# Side-chain swaps in a minibinder against HisH

A tryptophan on a β-strand, its broad indole ring available to a partner, is the most distinctive residue of the site considered here. It belongs to HisH, a subunit of imidazole glycerol phosphate synthase, from Aeromonadales. All structures and outcomes below come from prediction, not from measurement.

Target sequence: MKLCIIDTKSANLNSVVQALKRLDVEPIITSETDILNKADKLILPGVGTASAVMSGINDGFLYDFILNTKKPLLGICLGMQVLGAASAEVPLNSDLEEIKTLNIVSGKVRQLHGDDIILPHMGWNTVSHSDHPLFKGIKQDAYFYFVHSFAMDVGDYTIGTCEYGVKFTAALCRDNFMGVQFHPEKSGSVGAMLLNNFIKL

Starting binder, 70 residues: QEEVDPNEFFDYLAKKAGMTLKELHFIARANELLEQAKNGKFVVVDKERYKRLKEKIAEELKEFLKEKSQ

Modelled complex:
Amino acid sequence: MKLCIIDTKSANLNSVVQALKRLDVEPIITSETDILNKADKLILPGVGTASAVMSGINDGFLYDFILNTKKPLLGICLGMQVLGAASAEVPLNSDLEEIKTLNIVSGKVRQLHGDDIILPHMGWNTVSHSDHPLFKGIKQDAYFYFVHSFAMDVGDYTIGTCEYGVKFTAALCRDNFMGVQFHPEKSGSVGAMLLNNFIKL
Amino acid sequence: QEEVDPNEFFDYLAKKAGMTLKELHFIARANELLEQAKNGKFVVVDKERYKRLKEKIAEELKEFLKEKSQ
């Protein structure tokens, strides 16, 4: 089984790579579509800003590759967020209210809000989830590690929710596209189980 | 050598030790901020609350491990 991590030039990939190696998977990190087309499964990572991730995706042929792939794809953190229609995380000093993202799901990403919350949402929190195969063997309200200030609204694509001020999409699925807001590579045995479930799809 | 499973311990903290998610998140954020302060960044942390919650977590870890060993 060949797994590729799509290199958007915006992410520190070491934790994801080490988590996959512990599952006996050696990922290939690349932005070259010729290599990506040979993969069985794809991971779209992202840390930093929505604009940086989208800049990496818009460079070269990655945009069209991601939109048209039928391969199972897991977006992690910002990689999940860019699967949505738009993000309110705009560049510093931008006049924009939002940037457009991949529009694979209709969800919009907005800053977390609510009474008495502090940003970023940083630490372990529970996920209420469906019986989707990603969550096979994972108990309800299991703890995953979060670090983010923006989150996607809940919608018909949502397969897991978390609450921090408001309820937001912690996990999503549409066709071959899946995403998680948390960092499974930093979520201990439960995060490893979720990654293994993705690998075994 | 097996490390404590975070899911078992956090579940224990929440359900048996009565710690809230806000307290757990405070600790995670305080740890990060204090690390930034060691690198010269100005930070604001409620150090009395930090000390109290760290001590409670250490005590609860001892009790958690005692219960698991039975």

On the binder's first helix, Pro6, Asn7 and Phe10 meet target Trp124, Tyr143 and Val190, while the preceding Asp5 hydrogen-bonds to target Ser189. On its second helix, His25, Ala28, Arg29 and Glu32 face the target stretch from Ile118 to Asn125, along with Tyr164. Each trial swaps binder residues in the parent sequence, the best design so far, and is judged against it.

## Trial 1: His25Ile/Arg29Val

His25Ile/Arg29Val comes out behind in the prediction. In the parent, His25 hydrogen-bonds to the backbone of target Trp124, and Arg29 to that of Ile118 and Pro120. Neither aliphatic replacement can make such bonds, a plausible cause, although the variant has no reliable pose to inspect.

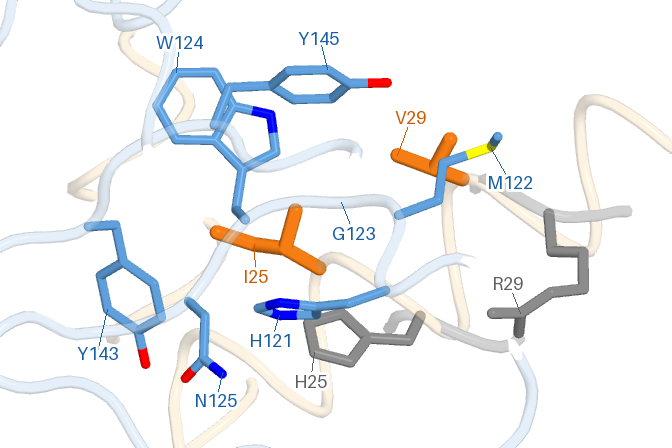
His25Ile/Arg29Val laid onto the parent's pose near target Gly123 and Trp124, with old side chains gray, new ones orange and target residues blue. Only one of the repeated predictions is pictured each time, with dashes for its possible hydrogen bonds; the text goes by what most predictions agree on, which may be fewer bonds.

## Trial 2: Phe10Leu/Arg29Pro

The prediction places Phe10Leu/Arg29Pro behind the parent sequence. Phe10 originally rests against target Trp124 and Tyr143, but the variant's placement is uncertain. Proline lacks arginine's hydrogen-bond donors and may distort the second helix, though neither swap is isolated.

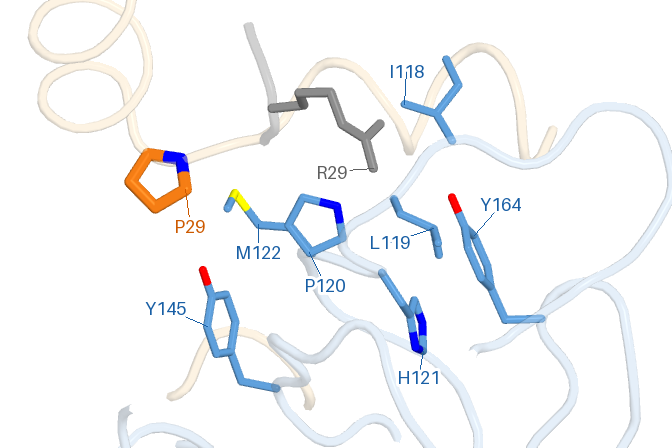
Arg29Pro laid onto the parent's pose beside target Ile118 and Pro120.

## Trial 3: Pro6Ala/Ala14Ile

Pro6Ala/Ala14Ile comes out far ahead and becomes the parent sequence. The contacts do not explain the gain: Ala6 lies against target Trp124 as proline did, and Ile14, like alanine, only grazes target Tyr143. The first helix may be better formed or seated, but neither swap can be credited alone.

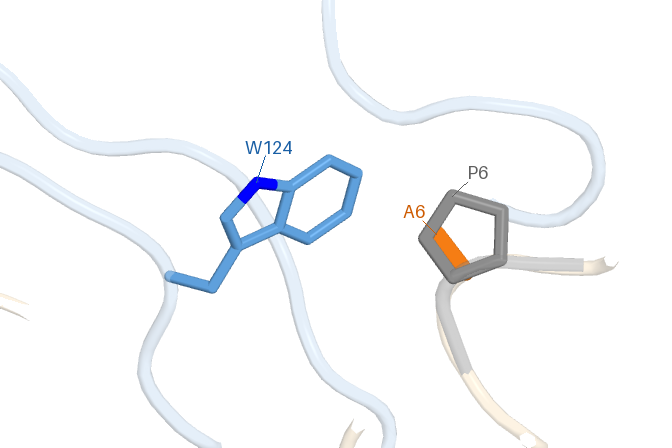
Pro6Ala beside target Trp124.

## Trial 4: Asn7Ile/Met19Ile

With Asn7Ile/Met19Ile, the design falls far behind, and no dependable pose emerges. The parent's Asn7 fits against target Ala142, Tyr143 and Val190 and hydrogen-bonds to the Tyr143 backbone. Binder Met19, in a loop, makes no consistent contact, so losing the amide at position 7 is the likelier cause.

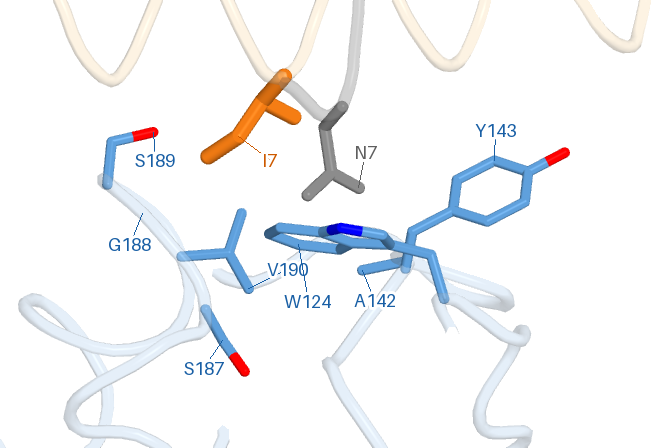
Asn7Ile laid onto the parent's pose among target Ala142, Tyr143 and Val190.

## Trial 5: Asn7Gln/Ala28Asp

Asn7Gln/Ala28Asp trails by a wide margin in the prediction. Gln7 keeps asparagine's contacts, but position 28 trades target Met122 for Gly123, perhaps because a carboxylate suits methionine poorly. Binder Asp11 gains a hydrogen bond to target Tyr143, while Asp5 and Ala6 lose hold of target Ser189 and Trp124, respectively, suggesting a shifted fit.

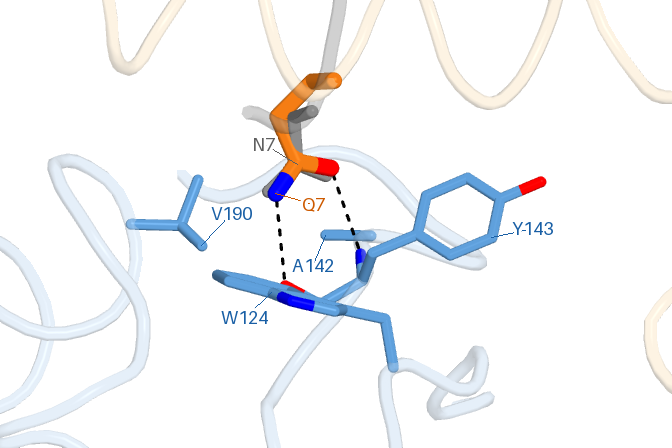
Asn7Gln with target Ala142, Tyr143 and Val190.

## Trial 6: His25Ala/Arg29Asn

His25Ala/Arg29Asn comes out far behind, without a trustworthy pose. Alanine removes the ring that lies against target Gly123 and Tyr164 and bonds to the Trp124 backbone. Asparagine remains polar, but is probably too short to reach the target's Pro120 backbone as arginine does.

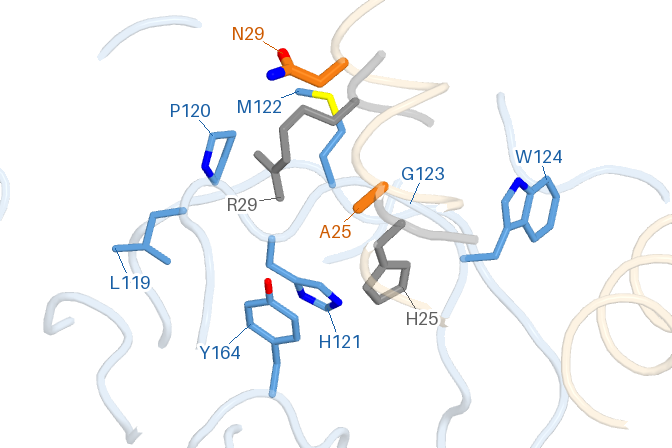
His25Ala/Arg29Asn near target Pro120, Trp124 and Tyr164.

## Trial 7: His25Asn/Arg29Leu

The prediction puts His25Asn/Arg29Leu far behind. Asn25 preserves the bond to target Trp124 but loses Tyr164, while Leu29 gives up target Ile118 and Pro120 and merely brushes Met122. Binder Ile14 and Leu21 gain contacts as Ala6 and Glu32 lose theirs. Keeping the Trp124 bond therefore seems insufficient by itself.

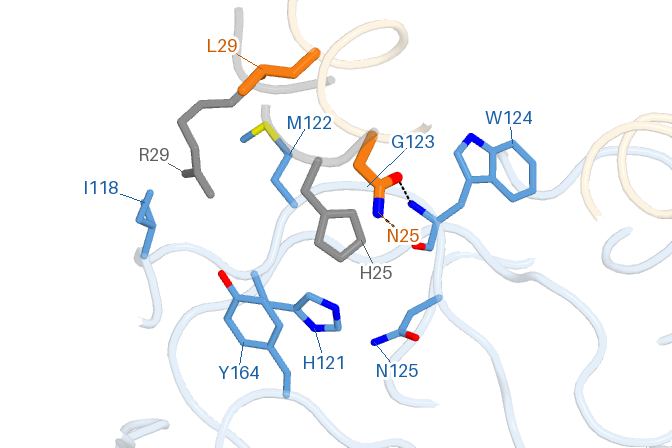
His25Asn/Arg29Leu with target Ile118, Met122, Trp124 and Tyr164.

## Trial 8: His25Glu/Ile57Ser

His25Glu/Ile57Ser finishes far behind and cannot be placed with confidence. Glutamate puts a flexible, charged chain where a flat ring met target Gly123 and Tyr164. Binder Ile57, on the third helix, has no regular contact with the target, but serine there could also weaken the binder's own fold.

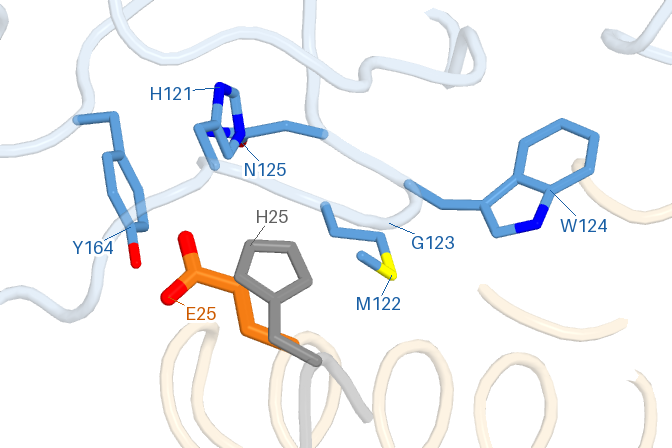
His25Glu beside target Gly123, Trp124 and Tyr164.

## Trial 9: His25Gln/Arg29Gly

His25Gln/Arg29Gly leaves the design far behind in the prediction, with its pose unresolved. Glutamine could in principle replace histidine's hydrogen bond, but glycine offers no side chain to target Ile118 or Pro120 and tends to loosen helices.

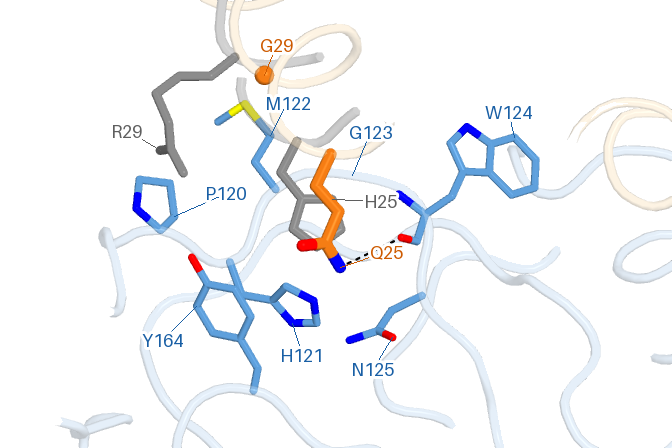
His25Gln/Arg29Gly near target Pro120, Gly123 and Trp124.

## Trial 10: His25Arg/Glu32Arg

His25Arg/Glu32Arg comes out a long way behind. Arg25 still touches target Gly123 and Tyr164, and Arg32 still touches Met122, but the bond to the Trp124 backbone disappears. That loss, or the added positive charge, may outweigh a new salt bridge from binder Asp11 to target Lys139 and new packing of binder Leu21 against target Tyr143.

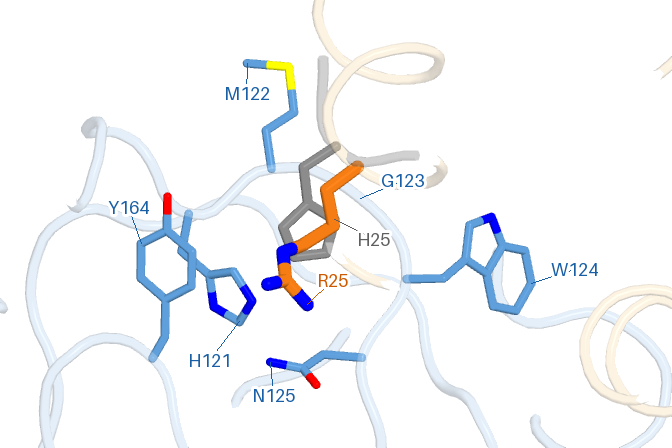
His25Arg with target Gly123, Trp124 and Tyr164.

## Trial 11: His25Ser/Arg29Pro

The His25Ser/Arg29Pro variant lands far behind, with no credible pose. Serine is probably too small to span target Gly123 and Tyr164 as histidine does, and proline cannot supply arginine's bond to target Pro120 and may bend the helix.

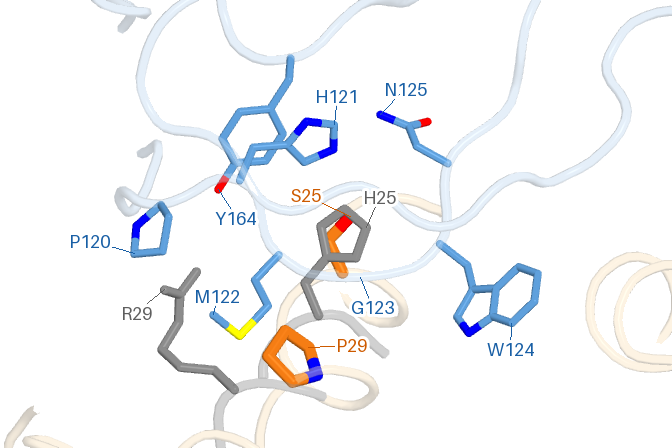
His25Ser/Arg29Pro near target Pro120, Gly123 and Tyr164.

## Trial 12: Asp5Glu/Phe10Leu

Asp5Glu/Phe10Leu comes out ahead in the prediction, and both swaps join the parent sequence. Glu5, one methylene longer than aspartate, keeps the hydrogen bond to target Ser189 and now also nestles against that residue. Leu10 retains phenylalanine's contacts with target Trp124 and Tyr143, so these rings do not require an aromatic partner. Either swap could account for the gain.

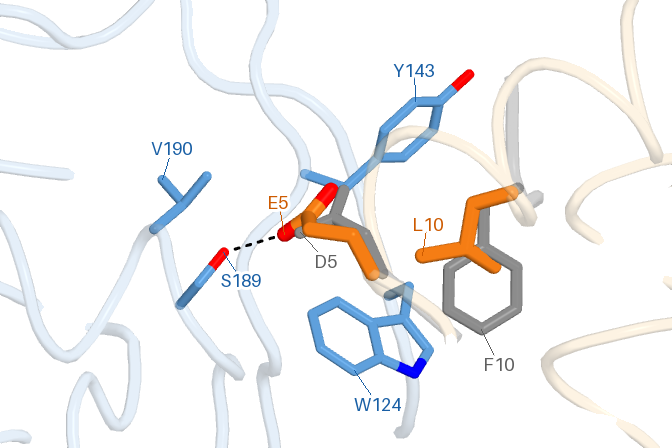
Asp5Glu/Phe10Leu with target Trp124, Tyr143 and Ser189.

## Trial 13: Leu10Ile/Glu32Val

Leu10Ile/Glu32Val comes out about level, and the parent sequence is retained. Ile10 covers the same target rings, Trp124 and Tyr143, while Val32 takes over the contact with target Met122. Position 32 thus appears to contribute through its carbon atoms more than its negative charge.

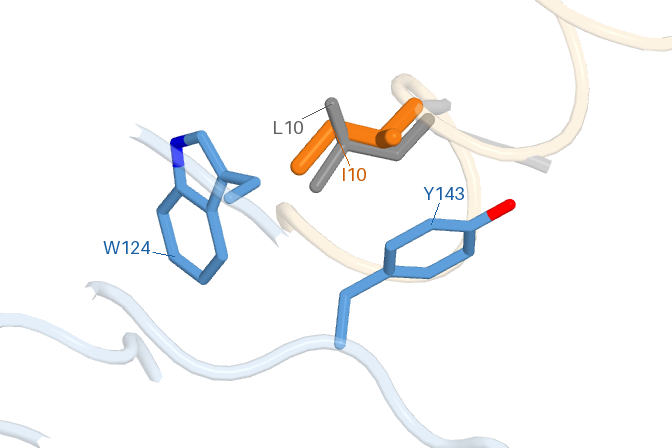
Leu10Ile beside target Trp124 and Tyr143.

## Trial 14: Glu5Phe/Leu21Asn

Glu5Phe/Leu21Asn drops far behind in the prediction and yields no reliable pose. Phenylalanine cannot reproduce glutamate's hydrogen bond to target Ser189. Binder Leu21, on the second helix, only skims target Trp124, Asn125 and Tyr143, yet a polar replacement might disturb nearby hydrophobic packing.

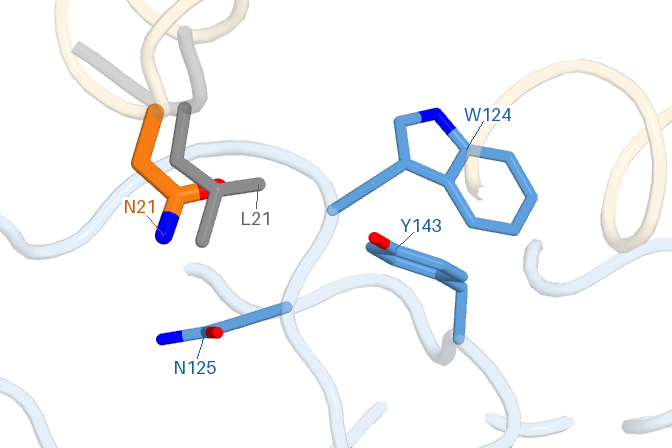
Leu21Asn near target Trp124, Asn125 and Tyr143.

## Trial 15: Arg29Lys/Glu32Lys

Arg29Lys/Glu32Lys ends up far behind. Lys29 stays against target Ile118 but loses Met122, and its backbone hydrogen bond moves from Pro120 to Leu119. Lys32 keeps the contact with target Met122. The loop may prefer arginine's flat guanidinium group, although the charge reversal at position 32 could also be responsible.

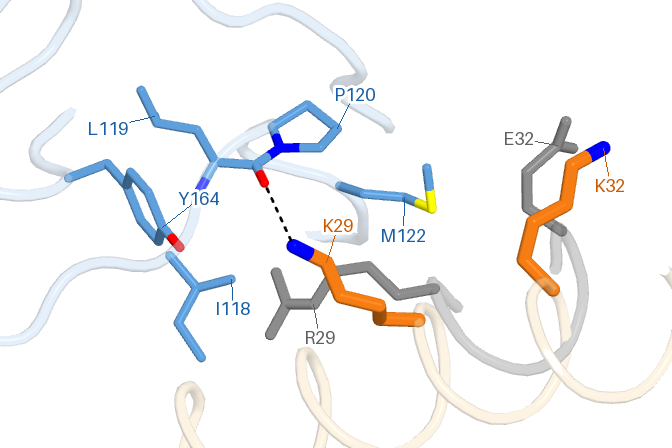
Arg29Lys/Glu32Lys with target Ile118, Leu119, Pro120 and Met122.

## Trial 16: Leu10Phe/Ile14Leu

In the prediction, Leu10Phe/Ile14Leu comes out far behind. The contacts offer no clear reason: position 10 still meets target Trp124 and Tyr143, and Leu14 rests on Tyr143 as Ile14 does in the current parent. Binder Asp11 even gains packing and a hydrogen bond there. Side-chain shape may matter even when the partners stay the same.

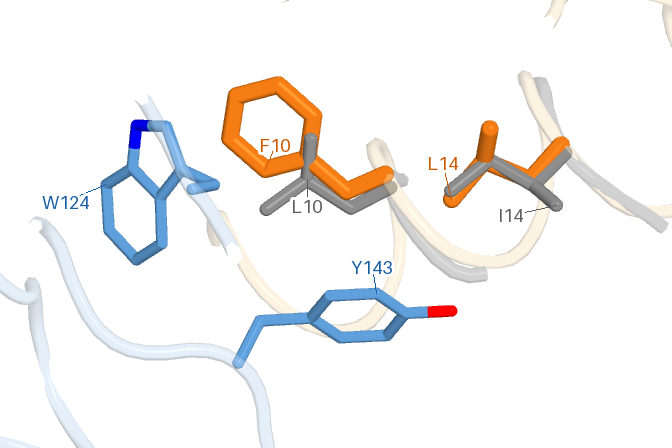
Leu10Phe/Ile14Leu beside target Trp124 and Tyr143.

## Trial 17: His25Ser/Arg29Tyr

His25Ser/Arg29Tyr falls behind by a large margin. Ser25 bonds to the backbone of target Met122 instead of Trp124 and loses all of histidine's packing. Tyr29 lies across target Ile118, Pro120 and Met122 without a hydrogen bond, suggesting that covering the loop does not make up for the lost interactions.

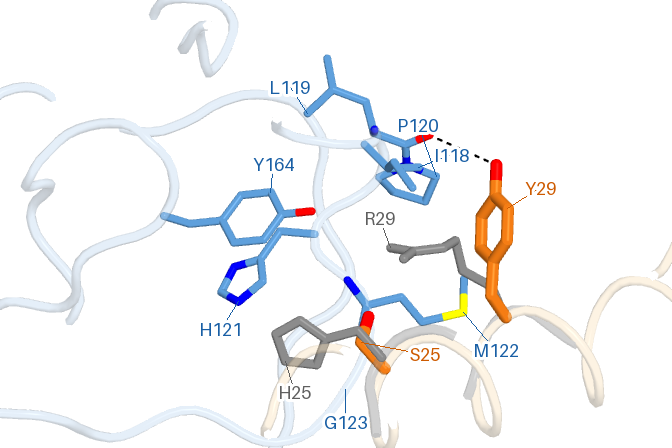
His25Ser/Arg29Tyr with target Ile118, Pro120, Met122 and Tyr164.

## The design carrying Asp5Glu/Pro6Ala/Phe10Leu/Ala14Ile

The best design overall combines the swaps of trials 3 and 12. It comes out far ahead of the start, with a confidently predicted interface.

Final sequence: QEEVEANEFLDYLIKKAGMTLKELHFIARANELLEQAKNGKFVVVDKERYKRLKEKIAEELKEFLKEKSQ

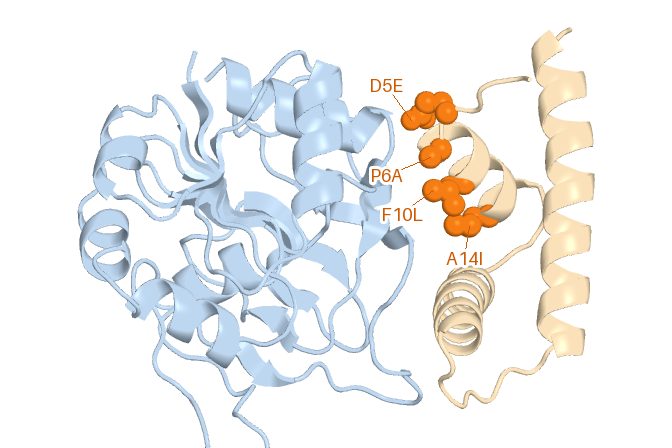
The whole final complex, with the target pale blue, the binder pale orange and the side chains that differ from the start as orange spheres.

The predictions favor a binder that combines hydrogen bonds to the target's backbone with compact nonpolar packing. In and just before the first helix, they favor Glu5 reaching target Ser189, Ala6 against Trp124, and Asn7 bonding to the Tyr143 backbone. Leucine or isoleucine at binder position 10 covers both target rings, with Ile14 beside Tyr143.

On the second helix, they favor His25, whose ring both packs and bonds to the target's Trp124 backbone, and Arg29, long enough to lie along target Ile118 and bond to the Pro120 backbone. Every variant replacing either comes out behind, although always with a second swap. Target Met122 is served by a small Ala28 and by glutamate or valine at binder position 32.

With the same caution about paired swaps, the predictions argue against nonpolar side chains at binder positions 5 and 7, aspartate at 28, proline or glycine at 29, positive charge at 32, and Phe10 together with Leu14. They also give no support to polar replacements for Leu21 or Ile57, even though these binder residues have little or no contact with the target.